Biochemist: Which surface of the target does this minibinder cover? We have LptE, the LPS-assembly lipoprotein from Burkholderiales, and a starting design of 72 residues.

Target: MPGRRALMASLLAGAGLGACGFKLRGATELPFSRIALAGFAPHSPLAEELRRTLAHSAEVVASPAQAQVVLFALSDRRERSVVASTTAGQVRELTLRVRLEFKLATPGGRELIAPTELLLSRDMSYTETFALGKEYEEAQLMKAMQTDIVEQLMRRLAHVKGLAG

Starting design: MSELERLKARFRELYFRELEAEEKLVAAQRNGDEDEEEIEVEYYRIVRELEDVLDEIPAAIEREEREEEEEQ

This is the structural model for those sequences.
């Protein structure tokens, strides 16, 4: 069995080099290794995407006690406002919004990022009625705004200061 | 029913369920309903399922297009 251990050591060394290179290409460098999320509703799609994105660069831990930083969702909302309808009541124009208000703190409560709001808004028109394509487009716009918010959040996390405690 | 047609039907079902759940959540928030938290959990569960289907549709479209090209 010694040959298998030597092969595993070689594979681990190769994986380590590949992982480092992969991390640099596909991951935002973060000034911490362990983060917890708090305040998100169960099943929040924004929280799920954020968790997946963070996992490329840090360990997402379940307990704030195990984390170096805790990201708090103070508000996590999707909004849909009807702007125009036909006389028959069919929707013709919507405004779509995704809002995240968050803060970042240490488990001991020391504030690293003050409460900050990220808000994106998009208008869409239903130029063709009852098209599955328009409902699909709406869902795609919501997801795109969510992804943009996650990217903006990641940039703010990458520049956090004062963590050396 | 093809995979794509099944996914589109699932998407349509979830889209309308999400609209209904959103109306319930808005009403619960307006009225201070004791069930607001439970209603919010259900709303987000539906939104998550909707996003899962949304993520599957592009690949299903590509597979169906490739199959049509091979038949020609």
């Amino acid at each position: 069995m010694p040959g298998r251990r030597a092969l595993m050591a070689s594979l681990l060394a190769g994986a380590g080099l590949g992982a480092c290179g992969f991390k640099l290409r596909g991951a935002t460098e973060l000034p911490f290794s362990r983060i917890a999320l708090a305040g998100f509703a169960p099943h929040s799609p924004l929280a799920e995407e954020l968790r997946r994105t963070l996992a490329h660069s840090a360990e997402v831990v379940a307990s704030p006690a195990q984390a170096q930083v805790v990201l708090f969702a103070l508000s996590d909302r999707r909004e849909r406002s009807v702007v125009a309808s036909t006389t028959a009541g069919q929707v013709r124009e919507l405004t779509l919004r995704v809002r995240l208000e968050f803060k970042l703190a240490t488990p001991g409560g020391r504030e690293l990022i003050a409460p900050t709001e990220l808000l994106l808004s998009r208008d869409m028109s239903y130029t063709e009625t009852f098209a599955l394509g328009k409902e699909y487009e709406e869902a795609q716009l919501m997801k795109a705004m969510q992804t943009d918010i996650v990217e903006q959040l990641m940039r703010r996390l990458a520049h956090v200061k004062g963590l050396a405690g | 029913m093809s995979e794509l047609e099944r996914l589109k039907a699932r998407f349509r079902e979830l889209y309308f369920r999400e609209l209904e759940a959103e109306e319930k959540l808005v009403a619960a928030q307006r009225n201070g309903d004791e069930d607001e938290e439970e209603i919010e959990v259900e709303y987000y569960r539906i939104v998550r399922e909707l996003e899962d289907v949304l993520d599957e549709i592009p690949a299903a479209i590509e597979r169906e297009e490739r199959e049509e090209e091979e038949e020609q």

Structural biologist: It covers the target's helical face from L132 to K143, the strand from D76 to R80, and the stretch from A41 to P45. The binder's first helix meets the helical face and R80, while its second spans the site. All structures here are computed, and every verdict on binding is a prediction from the modeled interface, not a measurement.

Biochemist: What does Q29E+R48S do to the binder?

Structural biologist: That mutant is expected to be a stronger binder, and it becomes the best design so far. On the first helix, Q29 has no lasting contact, whereas E29 forms a salt bridge with the target's R77. On the second, S48 replaces arginine's salt bridge to the target's E48 with a hydrogen bond. The new charge pair may explain the gain, but the mutations aren't separated.

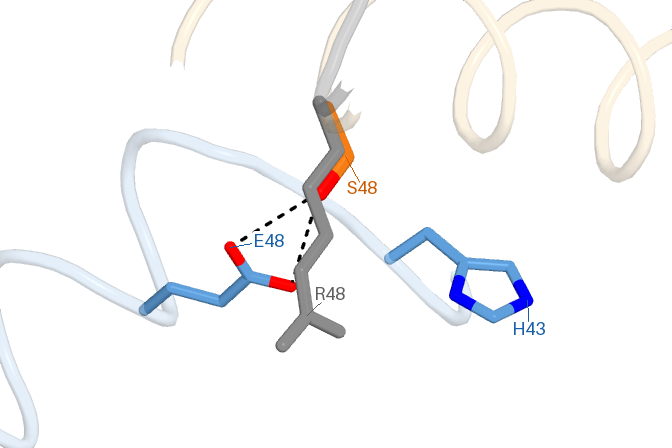
R48S near the target's H43 and E48, with the old side chain gray, the new one orange and target residues blue. Throughout, dashed lines are the polar contacts of just the one model drawn; only those that persist from model to model count as bonds in the text.

Biochemist: Building on that, what about L50H+E51M in the second helix?

Structural biologist: We expect a stronger binder, so both are kept. H50 only grazes the target's A139, where leucine had no regular partner. M51 gives up glutamate's salt bridge to the target's R78 and hydrogen bond to Q146, stays against P45 and reaches K143. A flexible nonpolar chain may suit the proline ring and lysine's hydrocarbon stem, though H50 could contribute too.

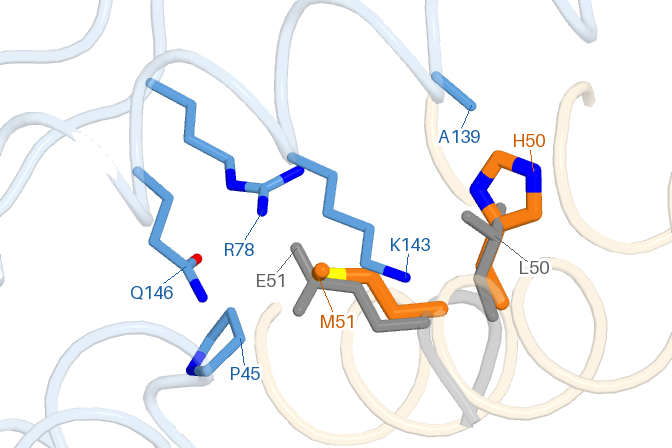
E51M and L50H with the target's P45, R78, A139, K143 and Q146.

Biochemist: And F11W+R12E+L54F?

Structural biologist: A much weaker binder is expected, and the mutant is dropped. The model cannot place it reliably, so I can only describe the old contacts. F11 and L54 lie against the target's helix around Y136 and A139, and R12 pairs with its E135. Larger rings might crowd that face, and E12 might repel E135, but no single cause stands out.

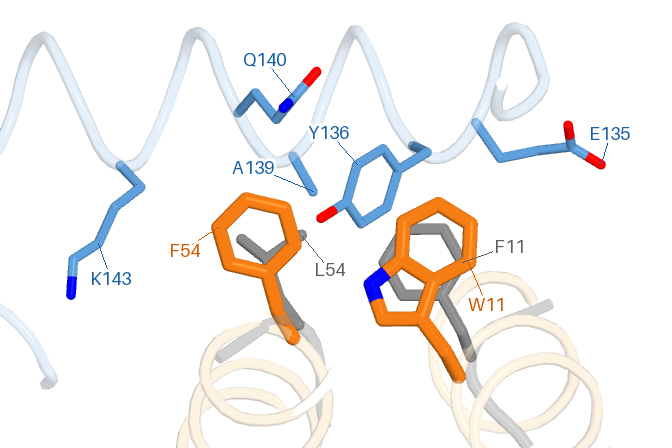
L54F and F11W with the target's E135, Y136, A139, Q140 and K143.

Biochemist: How does Y44F fare?

Structural biologist: It is expected to be a stronger binder and is carried forward. This second-helix ring rests on the target's A41, H43, S44 and P45 either way. Removing the hydroxyl loses a hydrogen bond to the backbone of the target's D76, but phenylalanine still touches that residue. Perhaps the bond doesn't repay the cost of taking the hydroxyl out of water.

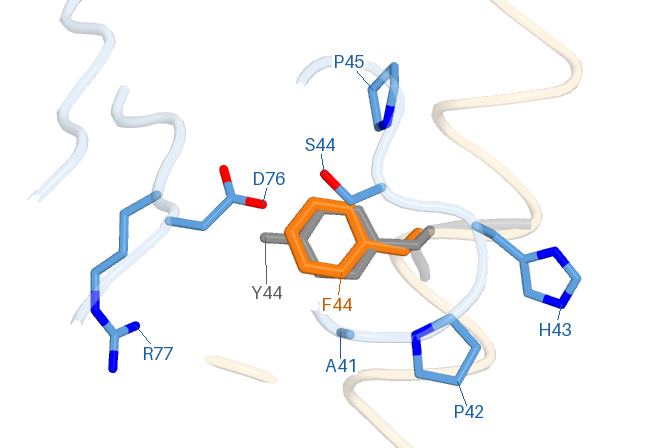
Y44F beside the target's A41 to P45, D76 and R77.

Biochemist: What about E34P, in the loop between the binder's helices?

Structural biologist: Predicted binding is about the same, so it isn't adopted. Neither residue engages the target. Elsewhere, the binder's E22 gains a salt bridge to the target's R80, with no evident benefit.

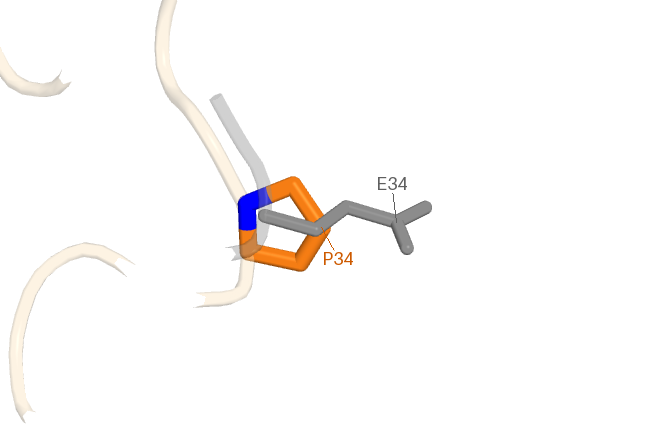
E34P, with no target residue close enough to be drawn.

Biochemist: What happens with R12A?

Structural biologist: It should be neither a stronger nor a weaker binder, and R12 stays. Alanine loses the salt bridge to the target's E135 and makes nothing in its place. That pair seems dispensable, perhaps because water competes well for both charges.

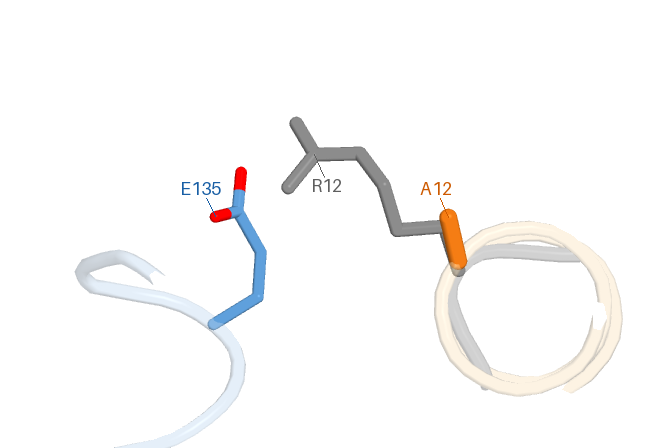
R12A and the target's E135.

Biochemist: And L54K?

Structural biologist: This one is expected to be a weaker binder, so leucine remains. L54 nestles among the target's Y136, A139, Q140 and K143. Lysine keeps Y136 and A139 and hydrogen-bonds to Q140, but loses K143, as does the binder's neighboring D55, whose salt bridge breaks. A positive charge probably suits this partly nonpolar spot beside K143 poorly. New bridges from the binder's E18 and E22 to the target's R80 don't make up for it.

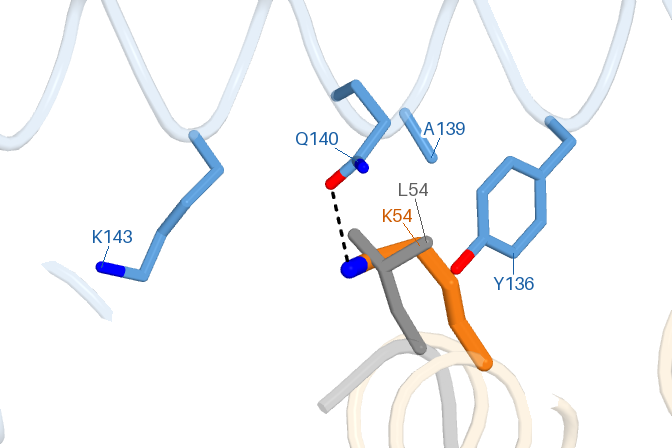
L54K among the target's Y136, A139, Q140 and K143.

Biochemist: What does E18M do, on the first helix?

Structural biologist: The expectation is a stronger binder, making this the best design so far. By this stage E18 only brushes the target's R78, and methionine has no persistent contact at all. The binder's F11 does gain contact with the target's L132, so the effect may be indirect, but the local contacts don't explain it.

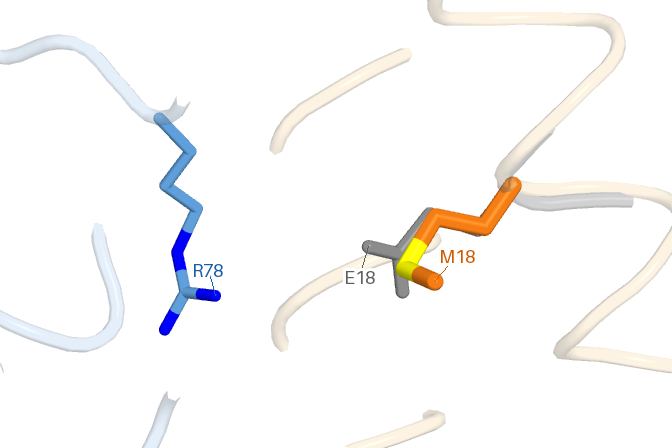
E18M near the target's R78.

Biochemist: How about V26I+E56Q?

Structural biologist: Expected binding hardly changes, and neither is taken up. Position 26 on the first helix and position 56 on the second have no stable target contact before or after.

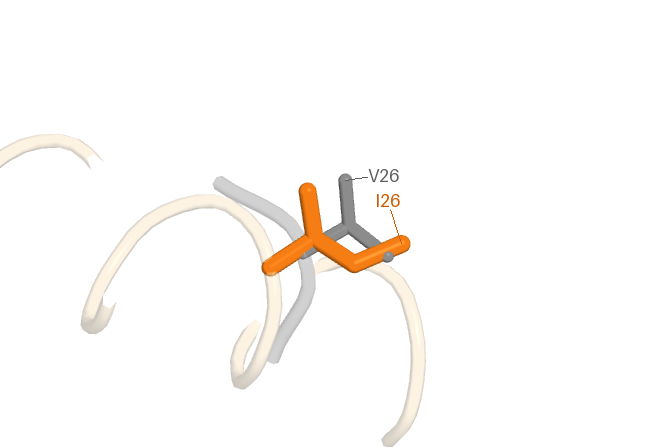
V26I, with no target residue near enough to be shown.

Biochemist: What comes of E22L+F44I+L54I?

Structural biologist: That is expected to be a far weaker binder, and we leave it behind. Position 22 stays marginal near the target's strand. I44 keeps only the target's A41 and S44, losing H43 and P45, while I54 keeps only A139. The binder's E40 trades the target's A41 for a salt bridge with R77, and its R45 leaves H43. Isoleucine branches close to the backbone and may fit both patches badly, though I can't apportion the loss.

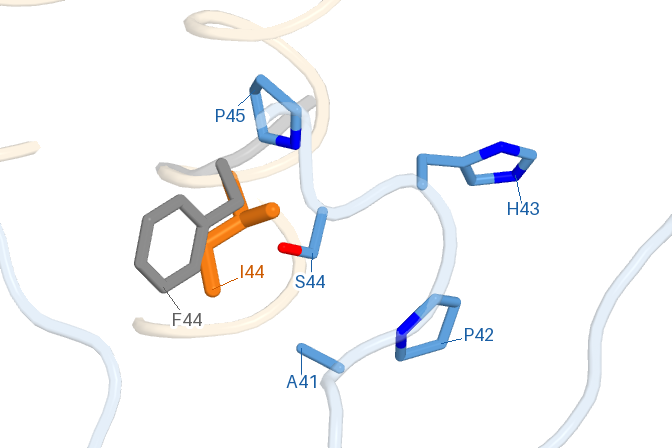
F44I with the target's A41 to P45, the old binder overlaid on the new pose.

Biochemist: And E40M, on the second helix?

Structural biologist: No real change in binding is predicted, so E40 stays. Both side chains lean on the target's A41, which suggests the charge matters little there. The binder's F11 also loses the target's L132 without apparent cost, so that contact is a doubtful explanation for E18M.

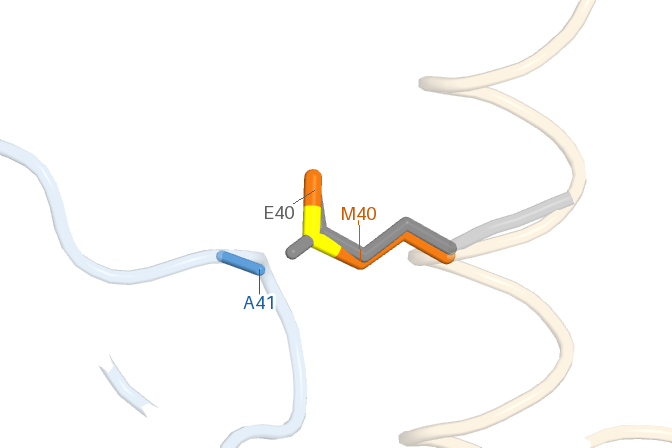
E40M beside the target's A41.

Biochemist: What about F11M+V41K?

Structural biologist: We expect a weaker binder and keep neither mutation. F11 covers the target's L132, E135, Y136 and A139, but methionine reaches only E135 and Y136. K41 retains valine's contact with the target's P42 and adds H43. Losing the broad ring is a plausible cause, although the lysine may also be responsible.

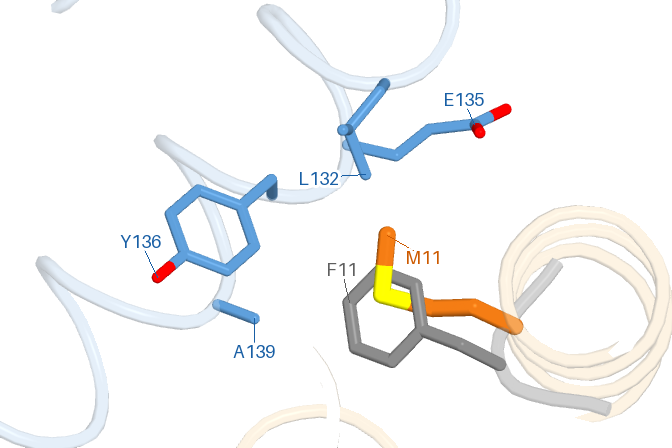
F11M against the target's L132, E135, Y136 and A139.

Biochemist: How does K8V+E34P+E56Q compare?

Structural biologist: It is expected to be a stronger binder, and all three enter the best design so far. V8, on the first helix, touches the target's L132 as lysine did, and the binder's R12 now joins it there. P34 and Q56 remain out of contact. Both appeared in unchanged mutants earlier, which points toward valine as a nonpolar partner for leucine, but K8V isn't tested alone.

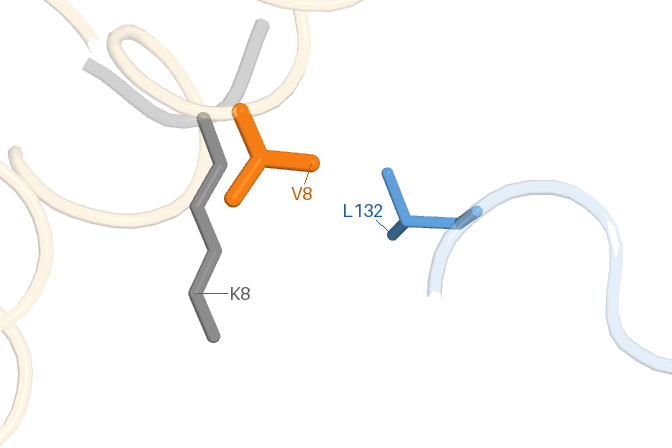
K8V next to the target's L132.

Biochemist: What does F44L do?

Structural biologist: It comes out about level in predicted binding, and phenylalanine is retained. Leucine holds only the target's H43, giving up A41, S44, P45 and D76, and the binder's E40 also leaves A41. The contacts don't explain why this costs so little, but a ring appears not to be essential here.

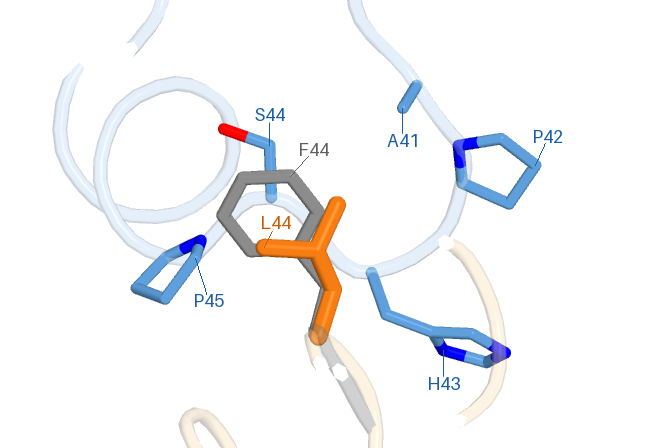
F44L with the target's A41 to P45, the old binder superimposed on the new pose.

Biochemist: And Y43F+S48N+H50I, all on the second helix?

Structural biologist: A much weaker binder is the expectation, so all are discarded. Before and after, position 43 just skims the target's R78, and position 50 its A139. Where serine only brushes the target's H43, N48 hydrogen-bonds to that residue's backbone and to E48, and touches P45. The binder's R12 loses its bridge to the target's E135, but R12A tolerates that. The contacts leave this drop unexplained, and added hydrogen bonds evidently guarantee nothing.

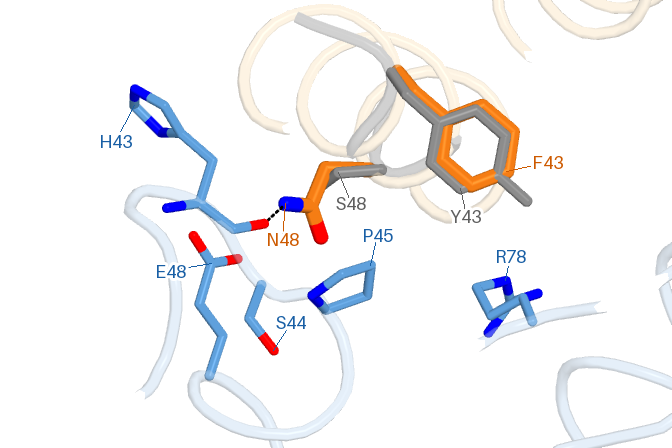
S48N and Y43F near the target's H43, S44, P45, E48 and R78, the old binder overlaid on the new pose.

Biochemist: What about F11A+E29R?

Structural biologist: This mutant is expected to be a weaker binder and is set aside. Alanine loses all of phenylalanine's contacts on the target's helix. R29 still touches the target's R77, but puts like charges together where there was a salt bridge. The binder's R12 also leaves the target's L132, and L54 leaves A139 and Q140, although S48 gains a hydrogen bond to the backbone of H43. Either mutation could account for the decline.

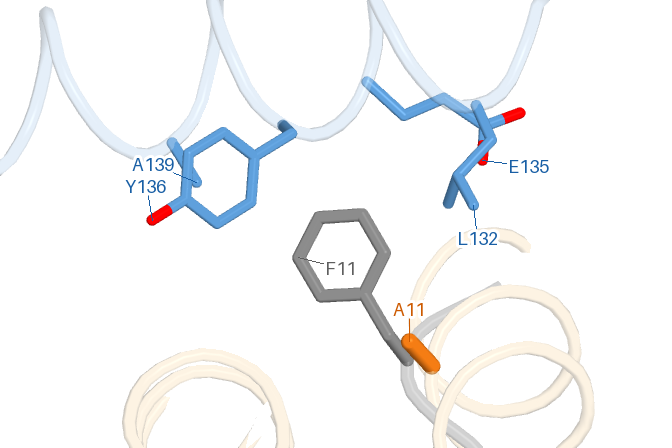
F11A with the target's L132, E135, Y136 and A139.

Biochemist: How does Y15M fare, on the first helix?

Structural biologist: It is expected to be a far weaker binder, so tyrosine stays. Y15 lies against the target's E135 and E138 and hydrogen-bonds to R80 and E138, linking strand and helix. With methionine, no trustworthy binding arrangement emerges. This mutation comes alone, so I infer that the ring, its hydroxyl or both anchor the interface.

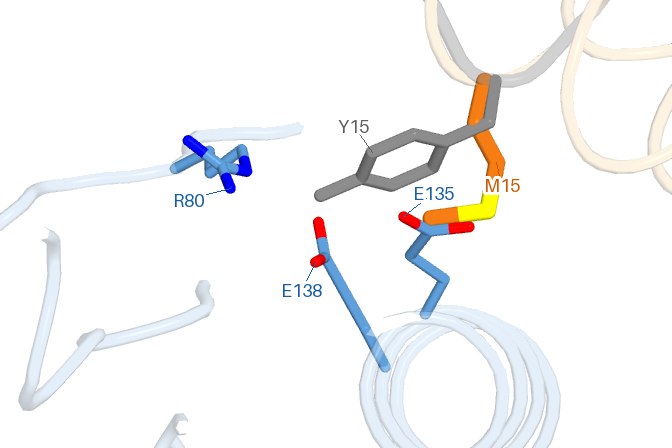
Y15M with the target's R80, E135 and E138, the mutant overlaid on the earlier design's pose.

Biochemist: And R45K, on the second helix?

Structural biologist: Expected binding is essentially unchanged, and R45 is kept. Both residues rest against the target's H43, and either long, positive side chain seems to serve.

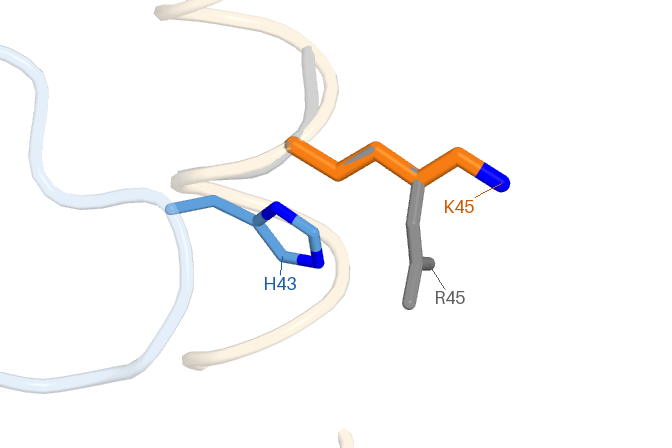
R45K beside the target's H43, the old binder superimposed on the new pose.

Biochemist: Which design is best overall?

Structural biologist: The one carrying K8V+E18M+Q29E+E34P+Y44F+R48S+L50H+E51M+E56Q. It is expected to be a much stronger binder than the start, and its interface is modeled with confidence.

Final design: MSELERLVARFRELYFRMLEAEEKLVAAERNGDPDEEEIEVEYFRIVSEHMDVLDQIPAAIEREEREEEEEQ

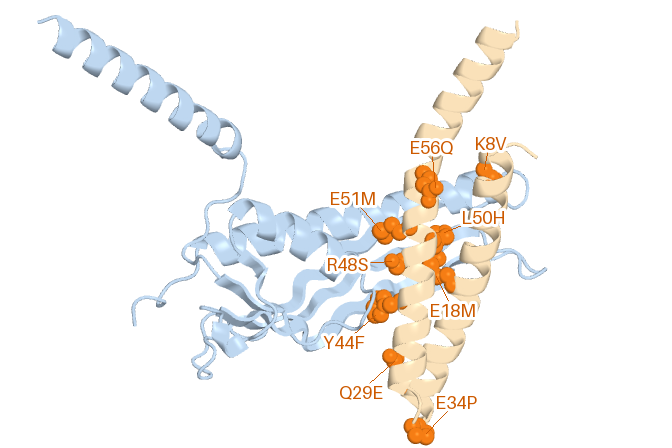
The whole final complex, with the target pale blue, the binder pale orange and side chains that differ from the start as orange spheres.

Biochemist: So what does this target want from a binder?

Structural biologist: The predictions favor nonpolar cover for its helical face, with the binder's F11 and L54 around the target's Y136 and A139, supported by V8 at L132 and I57 at Y136. They also favor tyrosine at binder position 15, bonded to the target's R80 and E138. On the target's stretch from A41 to P45, phenylalanine at binder position 44 does better than tyrosine, and leucine is tolerated.

The binder's E29 opposite R77 and M51 against P45 look useful, though each arrives with another mutation. M18 improves predicted binding for no clear reason. The binder's D55 pairs with the target's K143 but isn't tested directly, while R12 and E40 appear replaceable.

In the binder, the predictions argue most directly against methionine at 15 and lysine at 54. Combined mutants also suggest avoiding smaller residues at 11, larger rings at 11 and 54 together, isoleucine at both 44 and 54, and a positive charge facing the target's R77.